Side-chain edits in a nanobody designed against a fibronectin-binding protein

The target was a fibronectin-binding protein from Rhodobacterales.

Target sequence: MIPRLAFATLIATTPAFADISGSYDAQGRNPDGSGYSGTVQIVEANGMVSVDWRVGSQNYSGKGPVNGDVVTVDWGQRDPVVYVIMPDGELHGTWADGAGLEKLTPR

Starting nanobody, numbered sequentially along its chain: QLQLVESGGGLVQAGGSMRLSCAASGSIIFPYNGWHRQAPGKQRELVAAITSGGTDYDDSVKGRFTISRDNTKNTVYLQMNSLKVEDTAVYYCARSFNMFGGGNLYWGQGTQVTVSS

Predicted starting complex, target first:
């Protein structure tokens, strides 16, 4: 009588990498409380992002590092745009030292 | 307190050039910077805008006017070349801490530009 051994297959899961490159819908709030919407393109390479906003008829651009779940974007203002990468792929951020808000939803 | 100080207007002959300046007090660098103008009997209209994403011009001034900024001086410029009589207007600096899609502009007092034939 030969006992049968069950082979347990170890499935090594690679940690998900946070490649946030892509197109996003933006919904935000200006420092005066008025709302805005637009689109955002993000390109991530070598731990850096390039971010291009289109808000109404205006364009903005910035760049900066990704450190863990935090994206810090220099867009030519005193205060950066700072996003947190959420588990669902949204980016939740502040600008103007917290007086502005923005949510990016992947398209 | 925020103050926008415009300078550089005056009288100029057609075909001439003029540079307008708009300096803001303090250290705040505005995401939106623009020049508007209002001719006699007309509504105020956008002439040029500059953001971190680039520049935008009214079709009537493309190729003749250039908007630029110097963040170290917190100043926005409008270089106006090949001026025409129809460029005669009061020119207003307009700047905002908001991304556009809403919100209020901060306006300068205006500077008269008169182009004589």
């Amino acid at each position: 009588m030969i006992p049968r051994l069950a082979f347990a297959t170890l499935i090594a899961t690679t940690p998900a990498f946070a490649d946030i490159s892509g197109s996003y819908d933006a919904q935000g709030r200006n420092p005066d409380g008025s709302g805005y919407s637009g689109t955002v393109q993000i390109v991530e390479a070598n731990g850096m992002v390039s971010v291009d906003w289109r808000v109404g008829s205006q364009n903005y651009s910035g760049k900066g590092p990704v450190n863990g779940d935090v994206v810090t974007v220099d867009w030519g203002q005193r205060d950066p745009v700072v996003y947190v990468i959420m588990p669902d792929g949204e980016l939740h951020g502040t600008w103007a030292d917290g007086a502005g808000l923005e949510k990016l939803t992947p398209r | 307190q925020l103050q926008l100080v415009e300078s550089g207007g005056g009288l100029v002959q057609a075909g001439g050039s003029m540079r307008l300046s708009c300096a803001a007090s303090g250290s705040i660098i505005f995401p939106y910077n623009g020049w508007h103008r209002q001719a006699p009997g007309k509504q105020r209209e956008l002439v040029a805008a500059i953001t971190s994403g680039g520049t935008d011009y009214d079709d009537s001034v493309k190729g003749r006017f250039t908007i630029s900024r110097d963040n170290t001086k917190n100043t926005v410029y409008l270089q106006m070349n090949s001026l025409k009589v129809e460029d005669t207007a009061v020119y207003y600096c307009a700047r905002s801490f908001n991304m556009f899609g809403g919100g209020n502009l901060y306006w300068g007092q205006g500077t008269q530009v008169t182009v004589s034939s």

Every structure and effect described here came from a computational prediction, and none was measured.

The first candidate put asparagine in place of the binder's Phe100, a CDR3 residue that grazed target Val55, Gly56, Gln58 and Tyr60. It seemed that the edit left predicted affinity higher, and this became the running best. The asparagine made only faint contacts, including with target Asn30 and Gly35. Elsewhere, binder Asn71 gained a hydrogen bond to the backbone of target Gly76, while binder Asn104 lost one to target Asp32. This exchange did not clearly explain the gain.

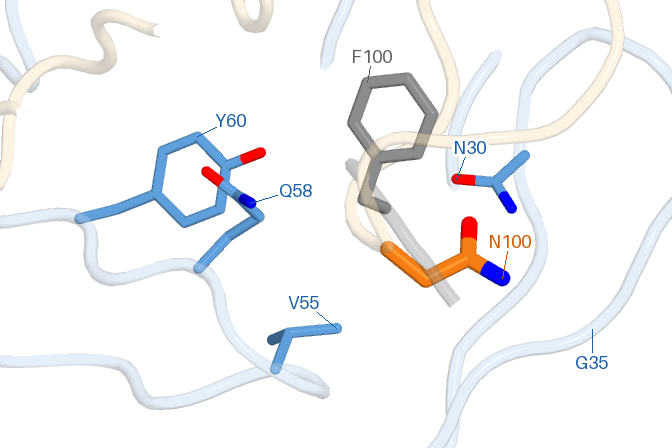
Asparagine (orange) in place of binder Phe100 (gray), with target Asn30, Gly35, Val55, Gln58 and Tyr60 in blue. The close-ups each come from a single predicted structure, whose polar contacts are dashed; the text follows the consensus of the predictions, so the two can differ.

Next came tryptophan in place of binder Ser27, which hydrogen-bonded from CDR1 to target Arg78. Compared with the running best, the edit produced far looser predicted binding and was dropped. The binder could not be placed reliably, so the cause was uncertain, though a bulky ring may have been a poor substitute for a small hydroxyl.

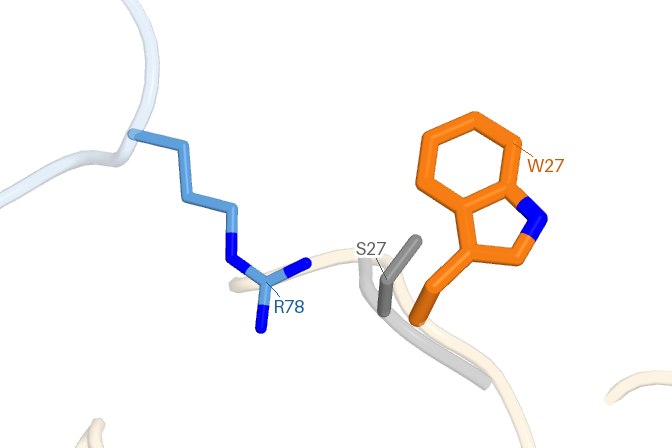
Tryptophan in place of binder Ser27, laid onto the earlier design's pose beside target Arg78.

Another candidate combined serine in place of binder Ile29 with aspartate in place of Gly102. The CDR1 isoleucine brushed target Gly76, Gln77 and Arg78, and the CDR3 glycine had no consistent partner. This variant was predicted to engage the target more strongly than the running best, and both edits were carried forward. Neither new residue made firm contact, but binder Met99 now packed against target Trp53, and binder Asn100 hydrogen-bonded to target Asn30. The benefit may have been indirect, and neither edit could be credited alone.

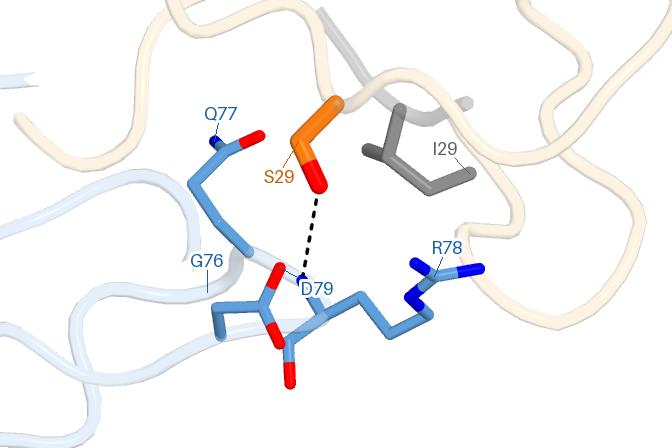
Serine in place of binder Ile29, with target Gly76, Gln77, Arg78 and Asp79.

In CDR2, isoleucine was tried in place of binder Ser52, which hydrogen-bonded to the backbone of target Ser61 and Trp75. Predicted affinity was greatly diminished versus the running best, and the edit was discarded. No dependable arrangement of the complex emerged. Isoleucine's branched hydrocarbon cannot form those bonds and may also have crowded the target's backbone.

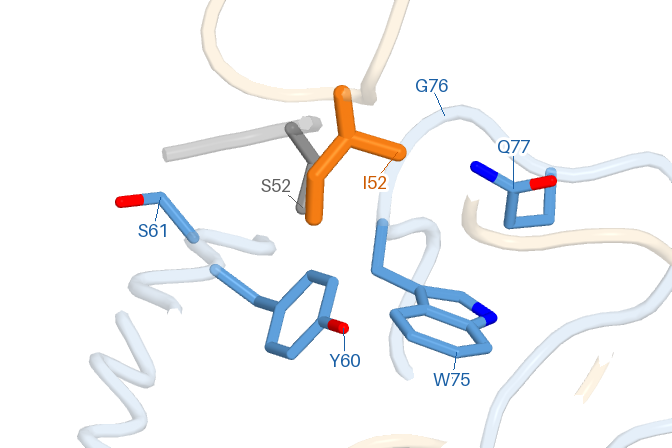
Isoleucine in place of binder Ser52, with target Tyr60, Ser61, Trp75, Gly76 and Gln77.

Asparagine in place of that same Ser52 was then paired with phenylalanine in place of binder Met99. The CDR3 methionine nestled among target Tyr36, Trp53, Val55, Tyr60, Trp75 and Trp95, and its backbone hydrogen-bonded to target Asn30 and Tyr60. The pair appeared to leave predicted affinity lower and was not kept. Both new residues preserved the old contacts, but binder Asn71 lost its bond to target Gly76, and binder Phe97 its packing against target Pro31. One or both larger side chains may have nudged the binder out of position.

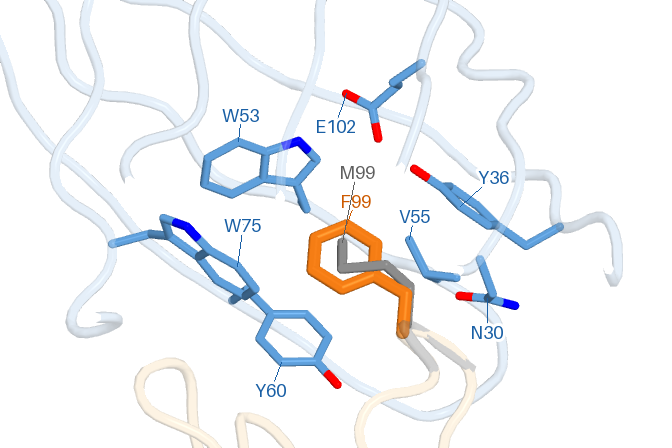
Phenylalanine in place of binder Met99, with target Tyr36, Trp53, Val55, Tyr60 and Trp75.

Alanine went in place of binder Phe97, whose ring lay in CDR3 against target Pro31 and Asp32. Set against the running best, the edit produced much tighter predicted binding, and it was adopted. The alanine only skimmed target Pro31 and Trp95, while binder Asn100 gained packing against target Tyr36. Removing the ring probably let the loop settle better, which suggested that a side chain can touch the target and still be in the way.

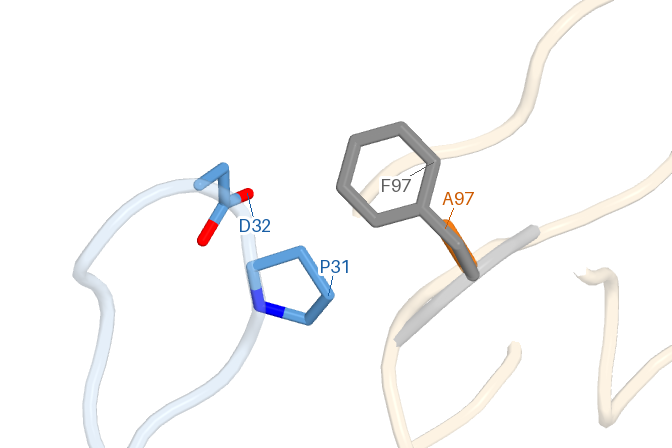
Alanine in place of binder Phe97, with target Pro31 and Asp32.

The following candidate carried aspartate in place of binder Asn98 and tyrosine in place of Gly101, both in CDR3. The asparagine rested on target Asn30 and hydrogen-bonded to target Asp32, while the glycine lightly touched target Gln58 and Tyr60. In the model, this variant engaged the target less strongly than the running best, and it was set aside. The tyrosine packed against target Gln58, but the aspartate brought a negative charge close to target Asp32, which lost a hydrogen bond with binder Asn104. Repulsion was a plausible cause, although the edits were not separated.

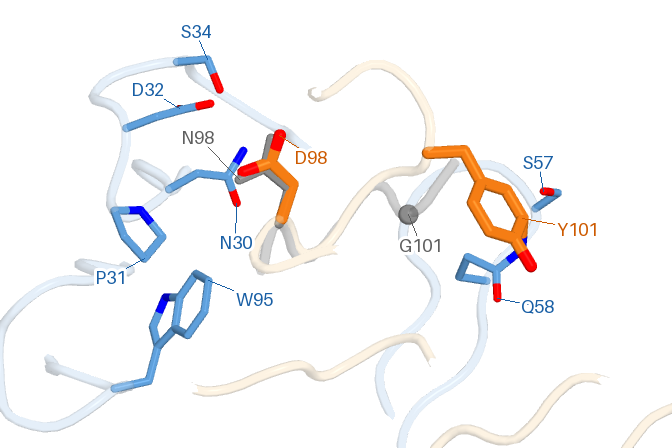
Aspartate and tyrosine in place of binder Asn98 and Gly101, with target Asn30, Asp32 and Gln58.

Phenylalanine in place of binder Met99, within the target's aromatic pocket, was next joined by proline in place of the lightly engaged binder Gly101. Predicted affinity was about the same as that of the running best, which stayed unchanged. The phenylalanine reproduced the methionine's contacts, and the proline leaned on target Gln58. The pocket apparently accepted an aromatic ring, at least in this pairing, which cast suspicion on asparagine at binder position 52 in the earlier pair.

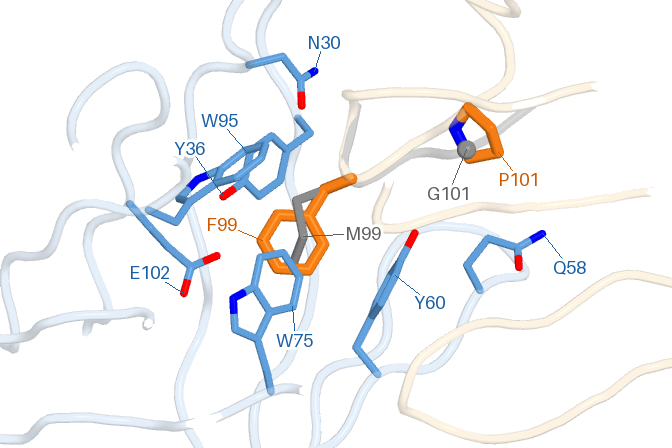
Phenylalanine and proline in place of binder Met99 and Gly101, with target Tyr36, Gln58, Tyr60, Trp75 and Trp95.

Methionine in place of binder Ala97, which skimmed target Pro31 and Trp95, came together with proline in place of the binder's pocket-filling Met99. These edits seemed to leave predicted affinity far lower, and neither was retained. The model gave no trustworthy placement. Proline has little reach and lacks a backbone amide hydrogen, while the methionine restored bulk at position 97, so either could have contributed.

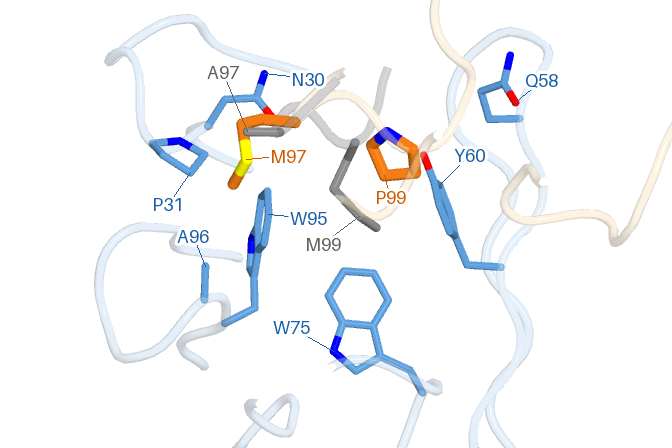
Methionine and proline in place of binder Ala97 and Met99, laid onto the earlier design's pose near target Pro31, Tyr60, Trp75 and Trp95.

Glutamine in place of binder Met99 altered only the residue in the aromatic pocket. Relative to the running best, it produced much looser modelled binding and was rejected. The binder's position on the target became uncertain. Glutamine is about as long as methionine, so the likely problem was the cost of burying a polar amide among largely nonpolar side chains.

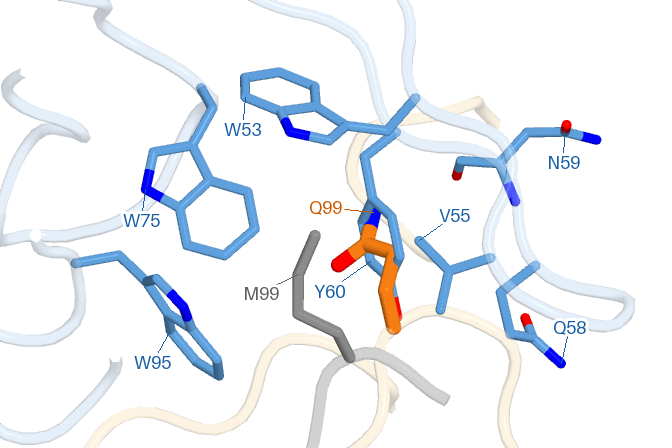
Glutamine in place of binder Met99, laid onto the earlier design's pose among target Trp53, Val55, Tyr60, Trp75 and Trp95.

Glutamine was also tried in place of binder Asn98, the partner of target Asn30 and Asp32. This variant was predicted to engage the target about as strongly as the running best, and did not replace it. The longer amide kept both contacts and added a hydrogen bond to target Ser34, with some extra packing elsewhere. A neutral amide of either length seemed sufficient, and the added contacts brought no evident benefit.

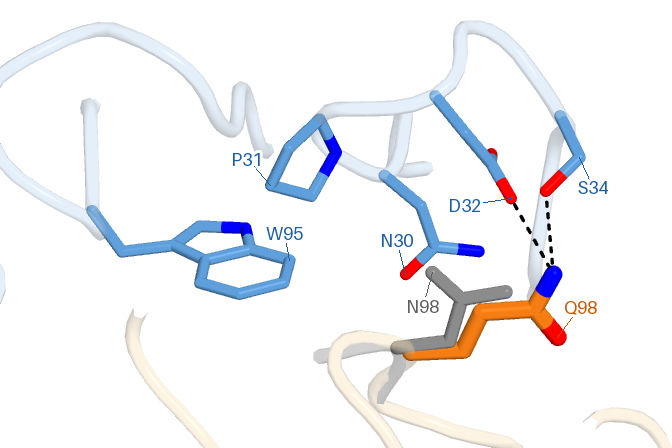
Glutamine in place of binder Asn98, with target Asn30, Asp32 and Ser34.

Phenylalanine in place of binder Asn100 restored the starting residue, at a point when the asparagine hydrogen-bonded to target Asn30 and lay against target Tyr36. Computed affinity was diminished versus the running best, so asparagine stayed. The ring gave up those contacts to sit on target Val55 and Gly56. As the first candidate had suggested, a small polar group seemed to suit this position better than a hydrophobic ring.

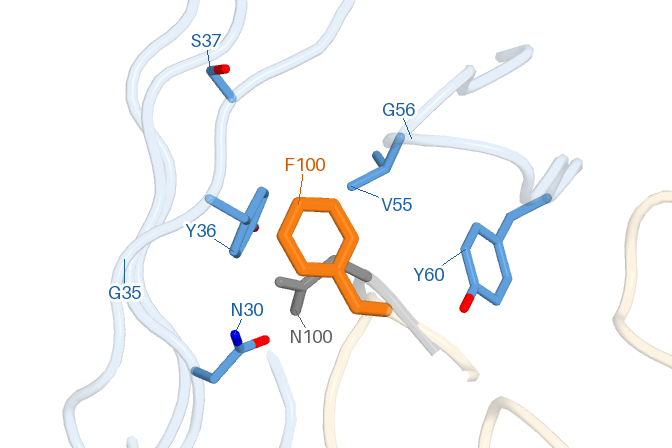
Phenylalanine in place of binder Asn100, with target Asn30, Tyr36, Val55 and Gly56.

Back in CDR2, aspartate went in place of binder Gly53, whose backbone hydrogen-bonded to the backbone of Asn59 in a target strand. The edit appeared to leave predicted affinity much lower and was dropped. The aspartate pressed against target Asn59 and Tyr60, but the backbone bond was gone. Glycine, flexible and without a side chain, probably allowed the close approach that this pairing needed.

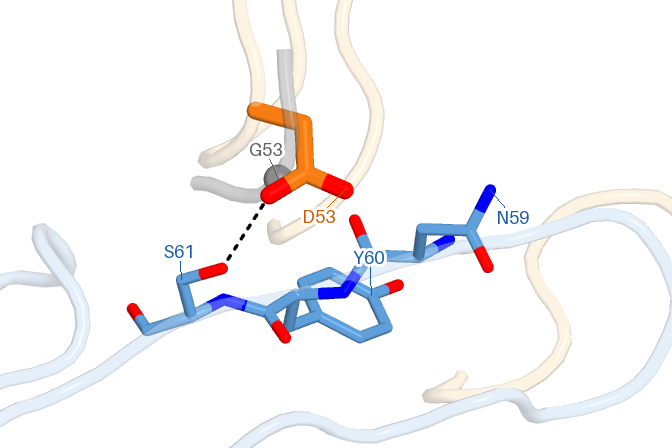
Aspartate in place of binder Gly53, with target Asn59, Tyr60 and Ser61.

In CDR1, asparagine was put in place of binder Phe30, which had only glancing contact with target Gln77. Compared with the running best, this produced looser predicted binding, and phenylalanine was kept. The new residue's backbone hydrogen-bonded to target Gln77, and binder Ser29 gained packing against target Ala96, so the contacts did not account for the loss. The ring may have helped shape the binder's own loop.

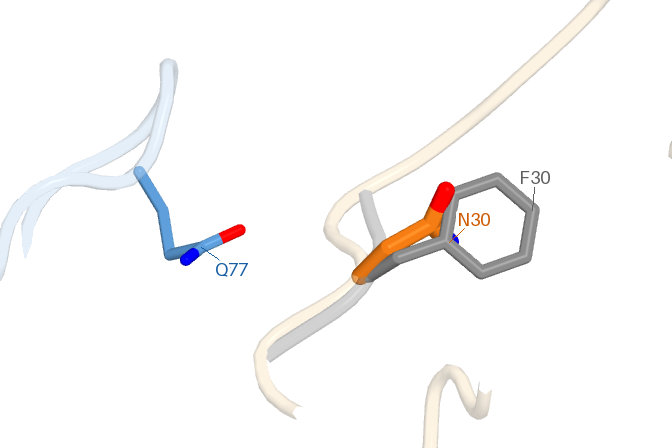
Asparagine in place of binder Phe30, with target Gln77.

Isoleucine in place of binder Asn98 again changed the residue facing target Asn30 and Asp32. The variant was modelled as engaging the target less strongly than the running best and was not taken forward. Isoleucine still rested on target Asn30 but could not hydrogen-bond to target Asp32. Together with the aspartate and glutamine results, this pointed to a preference for a side chain that donates a hydrogen bond.

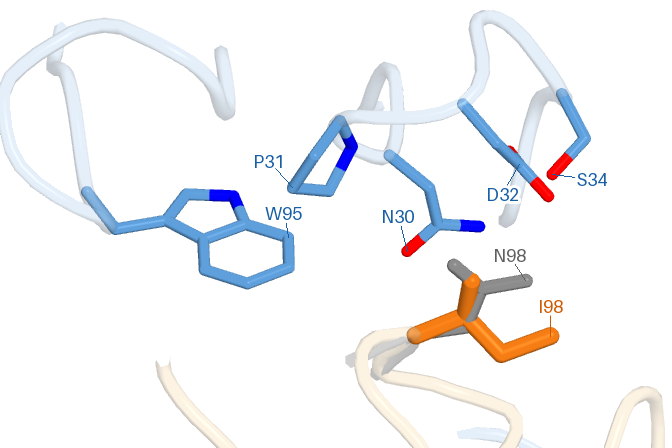
Isoleucine in place of binder Asn98, with target Asn30, Asp32 and Ser34.

Tryptophan was then placed at binder position 97, where alanine had light contact with target Pro31 and Trp95. Predicted affinity fell below that of the running best, and alanine remained. The tryptophan lay against target Pro31, as the original phenylalanine had. Once more, a ring here seemed to cost more in fit than it returned in packing.

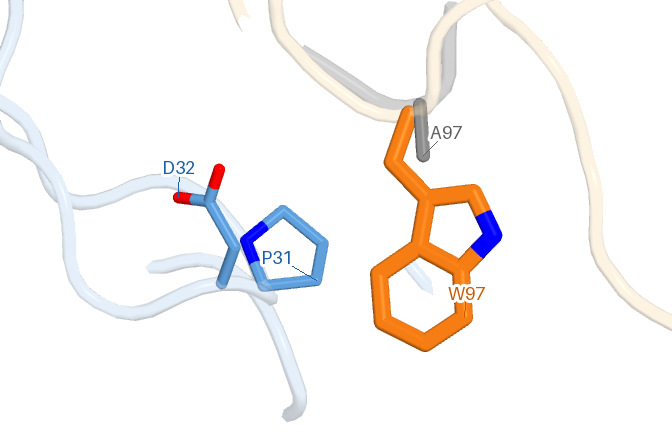
Tryptophan in place of binder Ala97, with target Pro31 and Asp32.

Tyrosine in place of the same Ala97 was combined with valine in place of binder Thr51. The CDR2 threonine hydrogen-bonded to the backbone of target Asn59 and packed against target Tyr60. The combination seemed to leave predicted affinity far lower and was discarded. Valine, lacking the hydroxyl, only brushed target Gln58 and Asn59, and binder Gly53 lost its backbone bond too. The tyrosine met target Pro31 and Asp32, and the binder's framework gained contacts with target Gln77 and Arg78. Disrupted strand pairing and added bulk may both have mattered.

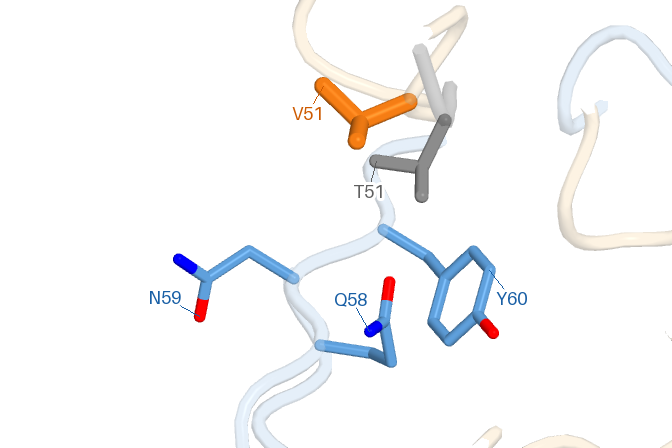
Valine in place of binder Thr51, with target Gln58, Asn59 and Tyr60.

Isoleucine in place of binder Met99 offered the aromatic pocket a differently shaped hydrophobic side chain. Against the running best, it produced far looser computed binding and was rejected. The isoleucine made no lasting contact with the target, and binder Asn100 came away from target Tyr36. Being shorter and branched near the backbone, it probably could not reach where methionine and phenylalanine did.

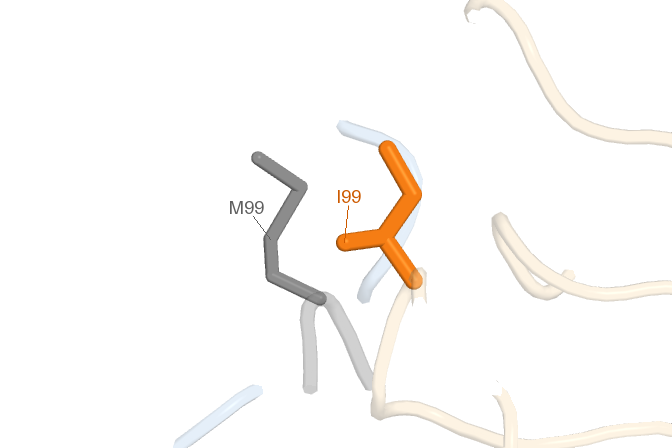
Isoleucine in place of binder Met99, with the old binder laid onto the new pose and no target residue close enough to draw.

Aspartate was tried in place of the binder's Pro31, which sat in CDR1 against target Tyr60 and Trp75. Predicted affinity was sharply diminished versus the running best, so proline stayed. The complex could not be modelled with confidence. A charged group was probably ill suited to those aromatic rings, and the loop may also have missed proline's rigidity.

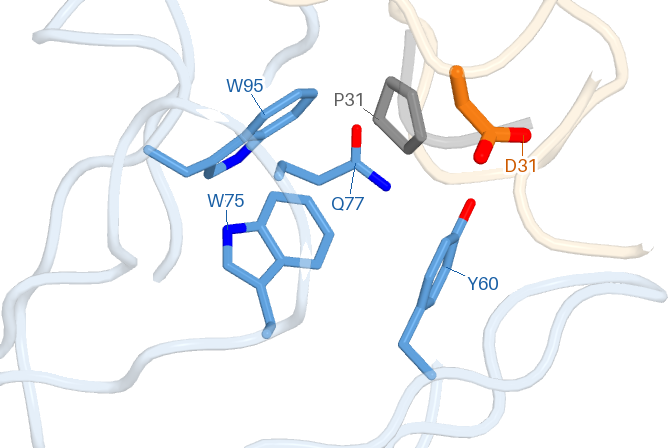
Aspartate in place of binder Pro31, with target Tyr60, Trp75, Gln77 and Trp95.

The best design overall carried serine in place of Ile29, alanine in place of Phe97, asparagine in place of Phe100 and aspartate in place of Gly102. Its interface was modelled with confidence, and its predicted binding was far stronger than that of the start.

Final sequence: QLQLVESGGGLVQAGGSMRLSCAASGSISFPYNGWHRQAPGKQRELVAAITSGGTDYDDSVKGRFTISRDNTKNTVYLQMNSLKVEDTAVYYCARSANMNGDGNLYWGQGTQVTVSS

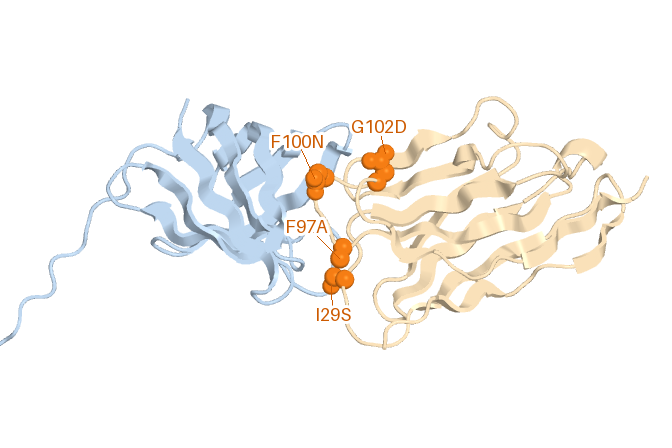
The whole final complex, with the target pale blue, the binder pale orange and the side chains that differ from the start as orange spheres.

Taken together, the predictions favored a binder that filled the target's pocket of Tyr36, Trp53, Val55, Tyr60, Trp75 and Trp95 from position 99. Methionine suited it and phenylalanine appeared tolerable, whereas glutamine and isoleucine did not. Around that anchor they favored a small residue at binder position 97, a neutral amide at 98 facing target Asp32, and asparagine at 100 beside target Asn30 and Tyr36.

Outside CDR3, they favored keeping binder Thr51, Ser52 and Gly53 hydrogen-bonded to the target's backbone, binder Pro31 against target Tyr60 and Trp75, and binder Ser27 and Phe30 as they were. The changes to avoid in the binder were bulk at position 97, larger side chains at 52 or 53, loss of the hydrogen-bond donor at 98, and negative charge against the target's aromatic rings or, probably, its Asp32.